Student: One aspartate stands out on this target, the KaiB domain-containing protein from Bacteroidota. It ends a strand and meets both a helix and a strand of a 63-residue minibinder.

The target sequence is: MEPLLDPADGPEEAAGPEYLLHLYITGATNNSTRAVRNIKEICEEHLKGRYELLIVDVYQQPELAQEKDLIGVPTLIKLRPGLVRRMVGDFSDRERVLKALGVIPPATVIGNE

The starting binder is: MIDEEDLRIILRYVRILLESPERKGDDPSSVSLRIRIEDDRYHVYLRFPSGSRVRIELFIRRQ

In silico complex, binder last:
Amino acid sequence: MEPLLDPADGPEEAAGPEYLLHLYITGATNNSTRAVRNIKEICEEHLKGRYELLIVDVYQQPELAQEKDLIGVPTLIKLRPGLVRRMVGDFSDRERVLKALGVIPPATVIGNE
Amino acid sequence: MIDEEDLRIILRYVRILLESPERKGDDPSSVSLRIRIEDDRYHVYLRFPSGSRVRIELFIRRQ
Repeated sequence: MEPLLDPADGPEEAAGPEYLLHLYITGATNNSTRAVRNIKEICEEHLKGRYELLIVDVYQQPELAQEKDLIGVPTLIKLRPGLVRRMVGDFSDRERVLKALGVIPPATVIGNE
Repeated sequence: MIDEEDLRIILRYVRILLESPERKGDDPSSVSLRIRIEDDRYHVYLRFPSGSRVRIELFIRRQ
């Protein structure tokens, strides 16, 4: 009984989540809490069970935002899957976030078609 | 030793993460919550029955 081969391709729990998201905020402001709520809702509606979300509150150490080259806060960073993407705002535009996360395909923009 | 203001902030974030938007979210009693203090940070871990995981890092108030 040889093991069937998926040694390099298995969704092992040690391999980490399919979606890895970091959300940087500064304090429990209305903007920050709106961003947390919006991102959590998007993840639960579209990525339930498939994501890990790290929320970093940099209020007590704002220099961390500069070390991470954050243009502003709140900032969402998708680290996985695929290319790293960064988004700034409160994420109230759900479709824009879903496109950036690769959950829905971007609009096909080949010329004005 | 958890500062009372820091705990209040942590619980505010936790409450938001446990809210259900339009659909019933996970039952709060079924969500695993753990808090650790390490490297001048609070590390808050929420694990949902669905397998979703949310973590919060909050720096401890200095001075």

How do they fit together?

Tutor: Every structure and outcome here is computed, and none is measured in an assay. Your aspartate is the target's Asp57. The binder's third strand pairs with the target's backbone from Tyr51 to Asp57, while its helix lies against the target's Ala28 loop and the helix bearing Arg37 and Lys40. Each mutant is built on and compared with the incumbent, the best design so far.

Student: What does Leu17Ser + Arg55Asn do to the binder?

Tutor: Computed binding holds steady, so the starting design stays. In the binder's helix, Ser17 gives up leucine's packing against the target's Val36, Lys40 and Ile55, but keeps the backbone hydrogen bond to Lys40. On the pairing strand, Asn55 trades a salt bridge with the target's Glu52 for a hydrogen bond. Neither original side chain seems essential.

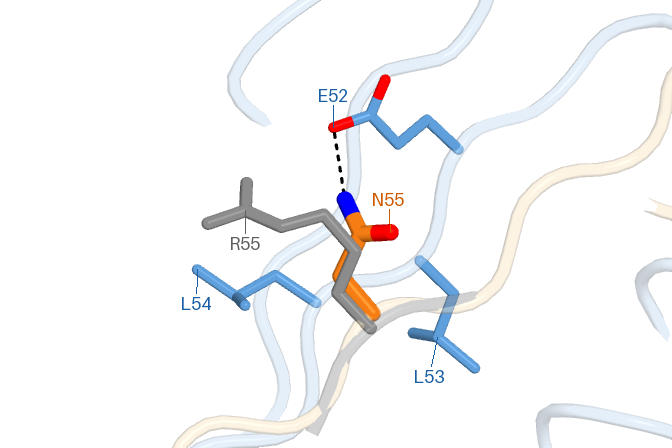
Arg55Asn near the target's Glu52, Leu53 and Leu54, with the old side chain gray, the new one orange and target residues blue. Dashes in these pictures mark polar contacts in a single prediction; the description keeps to bonds found in a majority of the models.

Student: And Tyr13Leu + Arg55Lys + Glu57Ile?

Tutor: Again there is no real change in computed binding. The binder's Tyr13 hydrogen-bonds to the target's Asp57 and the backbone of Gly27 and Ala28, whereas leucine only touches the target's Ile25. The binder's Lys55 keeps the salt bridge, and its Ile57 keeps the strand pairing. The contacts don't explain why losing tyrosine's bonds costs so little.

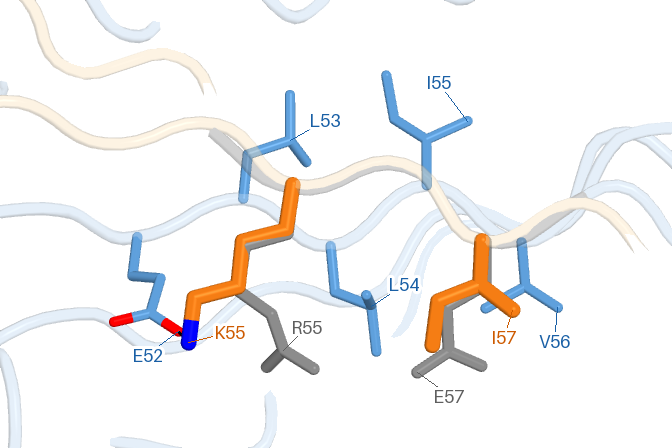
Arg55Lys and Glu57Ile along the target strand from Glu52 to Val56.

Student: How about Pro21Tyr + Ser52Val + Glu57Trp?

Tutor: Computed binding goes down. The binder's loop loses proline's contact with the target's Glu41. Valine, lacking serine's hydroxyl, cannot hydrogen-bond to the target's Glu44 or Gly49 backbone. Tryptophan adds contact with the target's Val56, so the losses may outweigh that gain, though no substitution is isolated.

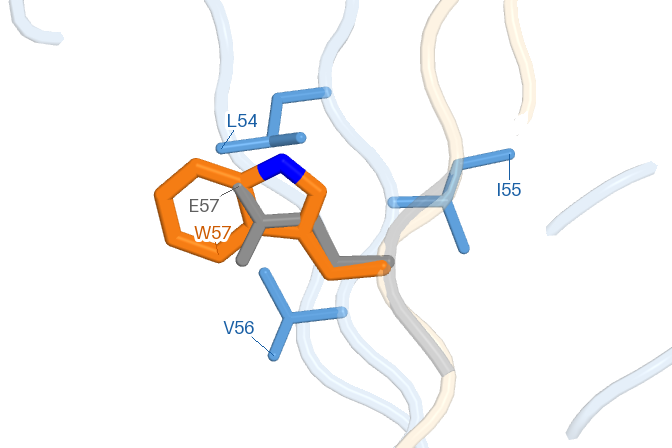
Glu57Trp beside the target's Leu54, Ile55 and Val56.

Student: What happens with Tyr13Lys + Arg55His?

Tutor: Down goes computed binding. The binder's Lys13 forms a salt bridge with the target's Asp57 but abandons Ile25, Gly27 and Ala28. Its His55 loses the bridge to the target's Glu52. Since leucine is tolerated at 13, that spot may prefer nonpolar packing to a charge.

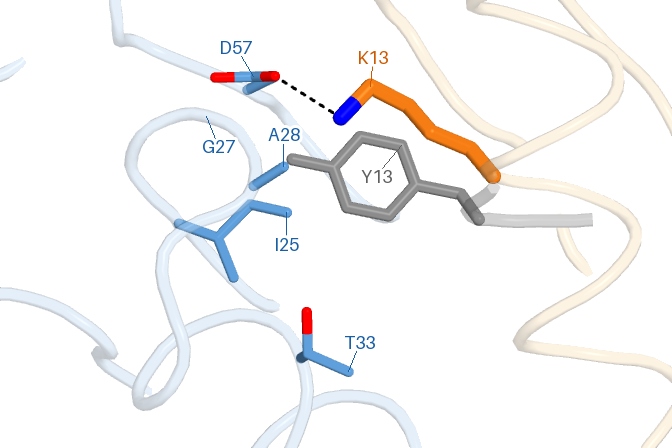
Tyr13Lys among the target's Ile25, Gly27, Ala28, Thr33 and Asp57.

Student: What of Ile16Tyr + Phe48Tyr + Arg62Leu?

Tutor: Computed binding drops. The binder's Ile16 rests on the target's Thr33 and Arg37, which tyrosine only grazes. The binder shifts, and its Arg12 and Tyr13 lose contacts, perhaps because the ring is too bulky there. Its Tyr48 still meets the target's Lys40, and position 62 has little contact to lose.

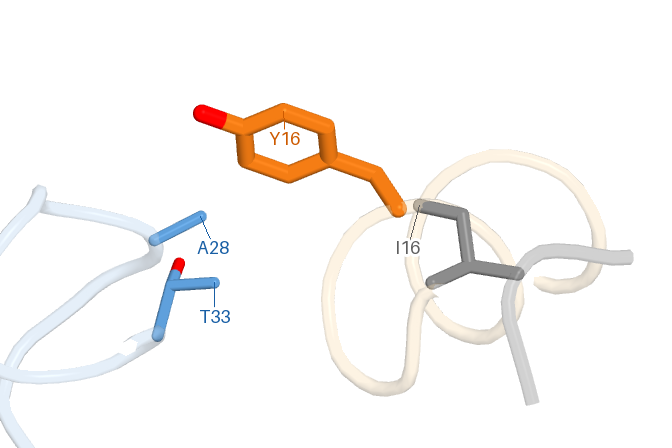
Ile16Tyr near the target's Ala28 and Thr33, with the old binder laid onto the new pose.

Student: Where does Ser52Tyr + Arg61Tyr lead?

Tutor: Computed binding goes down sharply, and the binder cannot be placed reliably. In the incumbent, Ser52 bonds to the target's Glu44 and Gly49, and Arg61 lies against the target's Gln60. A ring may not fit the serine's niche, but without a trustworthy structure that is a guess.

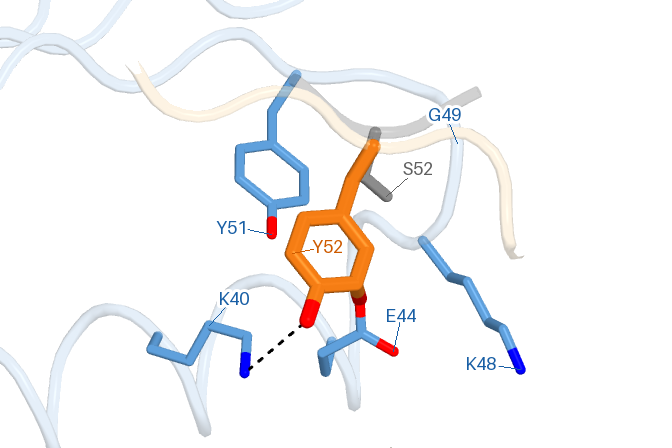
Ser52Tyr with the target's Lys40, Glu44, Lys48, Gly49 and Tyr51.

Student: And Leu17Ala + Gly51Asp + Arg53Val?

Tutor: Computed binding falls a long way, again leaving the pose uncertain. A small serine is tolerated at binder position 17, so suspicion falls on the strand substitutions. Valine cannot make arginine's salt bridge to the target's Glu52, and aspartate replaces a flexible glycine while bringing negative charge toward an acidic region.

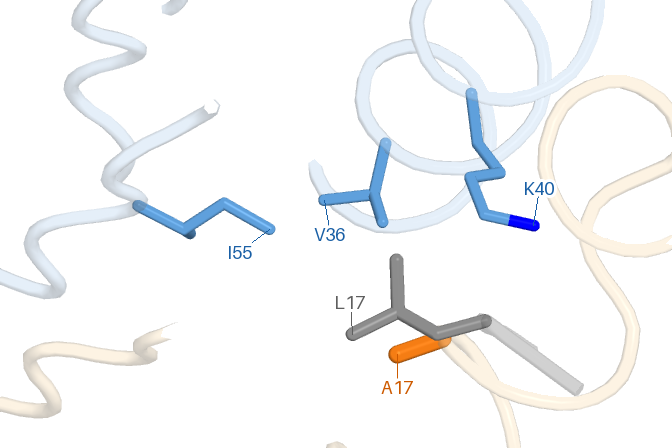
Leu17Ala near the target's Val36, Lys40 and Ile55, with the mutant laid onto the earlier design's pose.

Student: What about Lys24Tyr + Arg55His + Leu58Met?

Tutor: Computed binding goes up, and this becomes the incumbent. The binder's Lys24, in a loop, has no lasting contact. Tyrosine lies across the target's Glu41, Glu44 and Glu45, plausibly covering their carbon stems, and its backbone bonds to the target's Lys48. The binder's His55 keeps the pairing without the salt bridge, and its Met58 touches the target's Asp57 as leucine does. Tyrosine is the likeliest contributor, though never tested alone.

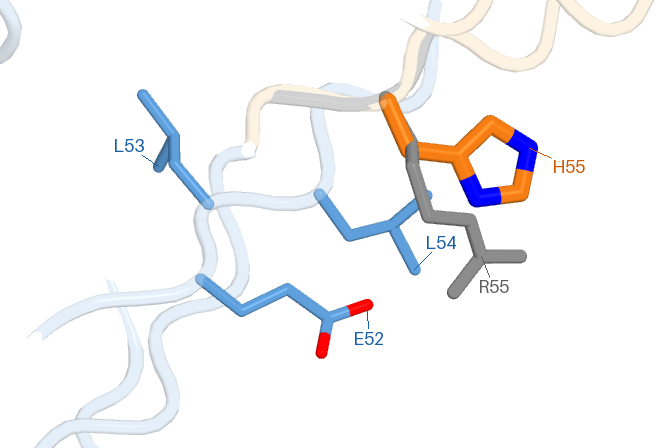
Arg55His beside the target's Glu52, Leu53 and Leu54.

Student: Does Arg23Lys + Glu57Ile change anything?

Tutor: Computed binding stays level. The binder's loop loses Arg23's salt bridge to the target's Glu41, but also its closeness to the like-charged target Arg94, which may compensate. Isoleucine again preserves the pairing, which uses backbone atoms.

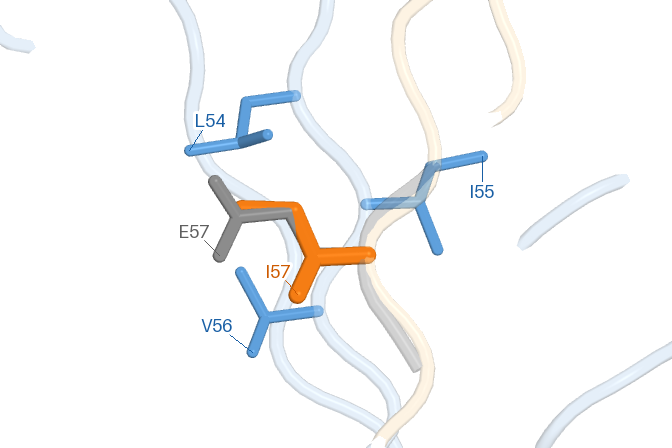
Glu57Ile next to the target's Leu54, Ile55 and Val56.

Student: And Arg12Lys + Arg62Gln?

Tutor: They leave computed binding about where it is. The binder's Lys12 still leans on the target's Ala28 without arginine's hydrogen bond to its backbone, so that bond seems dispensable. Glutamine at the binder's tail loses only a glancing contact with the target's Gln60.

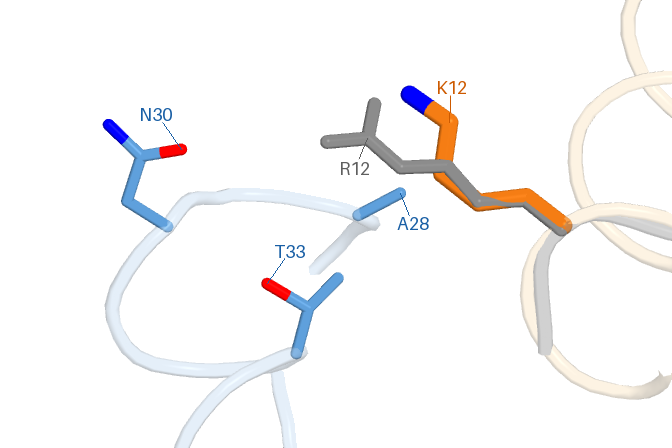
Arg12Lys near the target's Ala28, Asn30 and Thr33.

Student: How does Glu19Arg + Phe48Ile + Ile60Tyr fare?

Tutor: Computed binding is essentially unchanged. Reversing the charge at binder position 19 removes a salt bridge to the target's Arg37, while a backbone bond to Lys40 appears. The binder's residue 48 moves its packing from the target's Lys40 to Glu44, and its residue 60 stays marginal. Gains and losses may cancel.

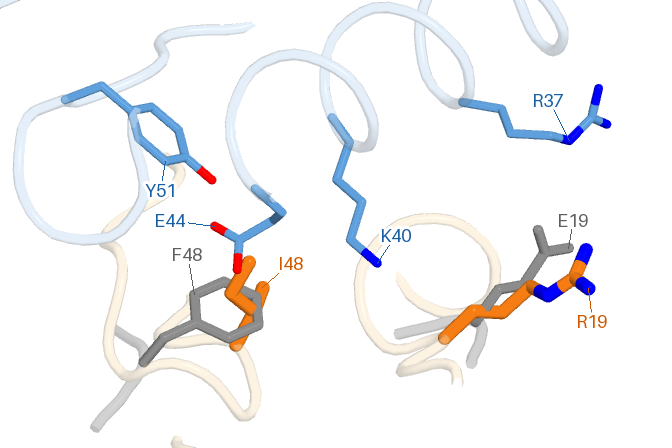
Phe48Ile and Glu19Arg with the target's Arg37, Lys40, Glu44 and Tyr51.

Student: What comes of Arg23Tyr + Met58Phe + Phe59Met?

Tutor: Computed binding goes down. The binder's Tyr23 finds no partner, and its Met59 keeps the target's Gln60 and Gln61 but loses Leu64. Its Phe58 still touches the target's Asp57, while its Tyr13 no longer packs there, so the new ring may crowd the helix.

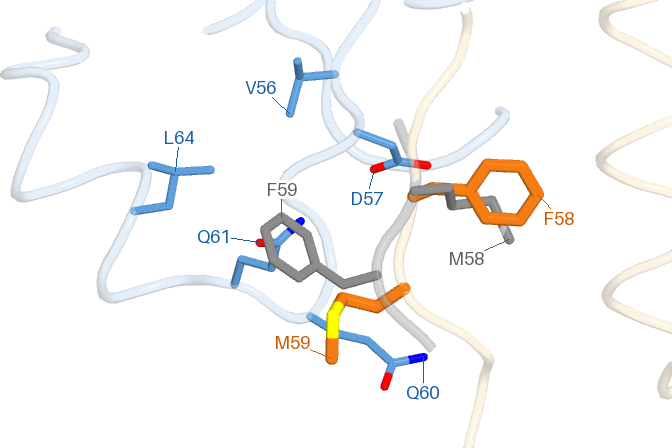
Phe59Met and Met58Phe near the target's Val56, Asp57, Gln60, Gln61 and Leu64.

Student: And Asp26Tyr + Phe59Leu?

Tutor: Computed binding rises, and both substitutions are carried forward. The binder's Asp26 bridges to the target's Lys48 but sits near the like-charged Glu44. Tyrosine removes both interactions and only brushes the target's Lys40. Meanwhile the binder's Tyr24 gains packing on that lysine and a hydrogen bond to the target's Glu45. Its Leu59 holds the target's Gln60 and Gln61 without Leu64. Relieved repulsion and a better-seated loop could explain the gain.

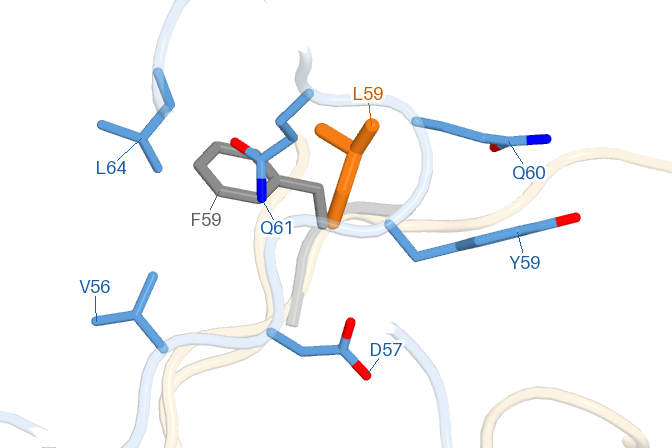
Phe59Leu beside the target's Asp57, Tyr59, Gln60, Gln61 and Leu64.

Student: What does Leu33Ile + Arg41Lys + Leu59Ala do?

Tutor: It sends computed binding down. The binder's Lys41 loses arginine's hydrogen bond to the target's Gln61, and its Ala59 no longer reaches the target's Gln60. Both probably loosen this end of the interface. Binder position 33 has no stable target contact either way.

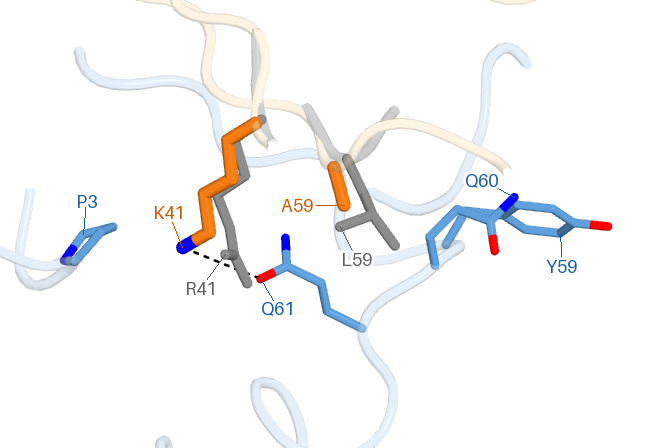
Leu59Ala and Arg41Lys near the target's Pro3, Tyr59, Gln60 and Gln61.

Student: How about Arg34His + Tyr45Val + Ser52Met?

Tutor: Computed binding goes down steeply. Methionine touches the target's Glu44 and Gly49 without serine's hydrogen bonds, and the binder's neighbouring Arg53 loses its backbone pairing with the target's Tyr51. The binder's His34 drops a salt bridge to the target's Asp6, and its Val45 loses faint contacts nearby. All three replacements of the binder's Ser52 accompany declines, suggesting a need for something small and polar, although each has companions.

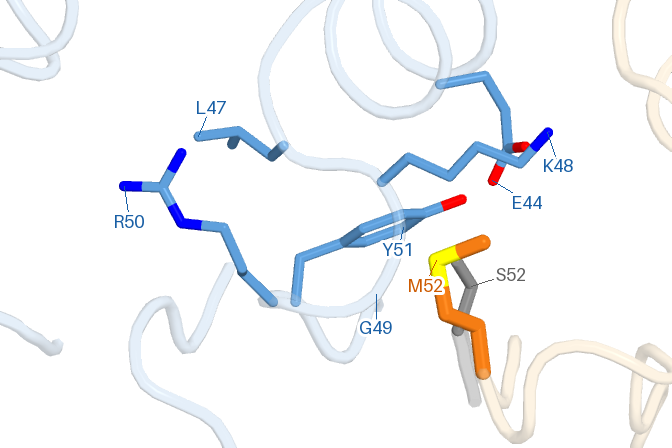
Ser52Met among the target's Glu44, Lys48, Gly49 and Tyr51.

Student: And Arg36Ile + Ile56Met + Met58Arg?

Tutor: Computed binding declines. The binder's Ile36 picks up the target's Pro7, its Met56 keeps the target's Ile55, and its Arg58 gains a salt bridge to the target's Asp57. However, the binder's Arg12 and Tyr13 both lose their bonds to the target's Ala28 backbone. Disturbing the helix may cost more than the bridge earns.

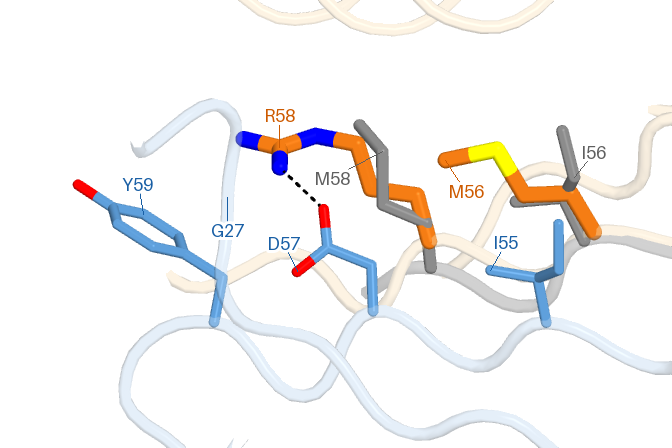
Met58Arg and Ile56Met near the target's Gly27, Ile55, Asp57 and Tyr59.

Student: What happens with His43Trp + His55Trp + Glu57Asp?

Tutor: There is a large fall in computed binding. The binder's residue 43 switches from the target's Leu4 to Glu2, while its Trp55 and Asp57 keep the strand paired. Elsewhere, its Tyr13, Tyr24 and Ser52 lose hydrogen bonds to the target's Asp57, Glu45 and Glu44, respectively. Bulky rings may unsettle the fit, and aspartate suits strands poorly, but the cause is unresolved.

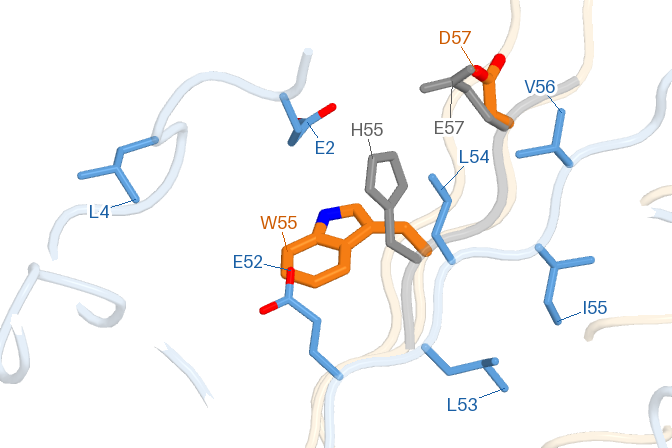
His55Trp and Glu57Asp with the target's Glu2, Leu4 and the strand from Glu52 to Val56.

Student: And Tyr13Leu + Arg23Lys?

Tutor: Computed binding hardly moves, so the incumbent stays. Leucine again keeps only the target's Ile25, and lysine preserves the salt bridge that the binder's Arg23 now makes with the target's Glu45. Nonpolar packing seems enough at binder position 13.

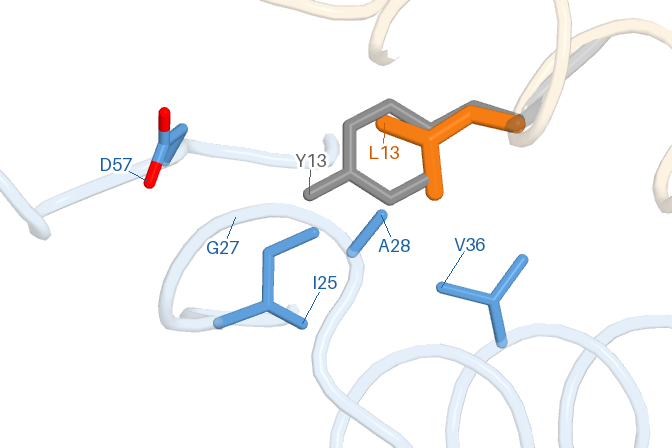
Tyr13Leu among the target's Ile25, Gly27, Ala28, Val36 and Asp57.

Student: Which design comes out best?

Tutor: The one carrying Lys24Tyr + Asp26Tyr + Arg55His + Leu58Met + Phe59Leu. Its computed binding is above the starting design's, and its interface is confidently predicted.

Its sequence is: MIDEEDLRIILRYVRILLESPERYGYDPSSVSLRIRIEDDRYHVYLRFPSGSRVHIEMLIRRQ

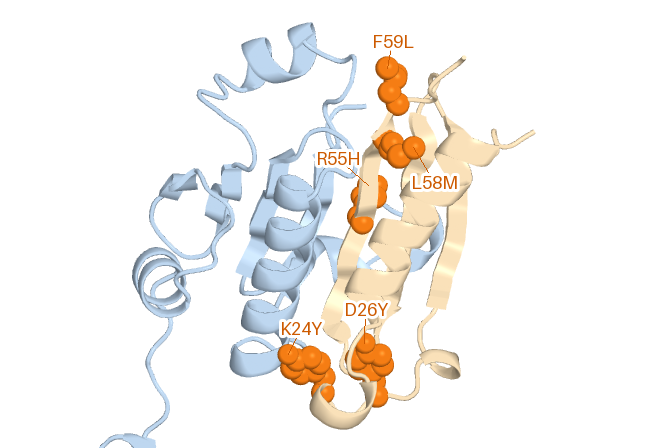
The whole final complex, with the target pale blue, the binder pale orange and side chains that differ from the start as orange spheres.

Student: So what does this target want from a binder?

Tutor: The predictions favor a strand paired along the target's Tyr51 to Asp57, with binder positions 55 and 57 accepting several side chains. At one end they favor a small hydrogen-bonding serine at binder position 52, facing the target's Glu44 and Gly49. At the other, they favor the binder's Met58, Leu59 and Arg41 around the target's Asp57, Gln60 and Gln61.

In the binder's helix, they favor tyrosine or leucine at 13 against the target's Ile25, and isoleucine at 16. In its loop, they favor Tyr24 across the target's glutamates and no acid at 26.

As these lessons come from combined substitutions, the warnings are tentative: avoid larger or nonpolar residues at binder position 52, a ring at 16, alanine at 59, and tryptophans at 43 and 55 together with aspartate at 57. Above all, an added salt bridge is no guarantee, since both mutants that offer the target's Asp57 a positive charge from position 13 or 58 lower computed binding.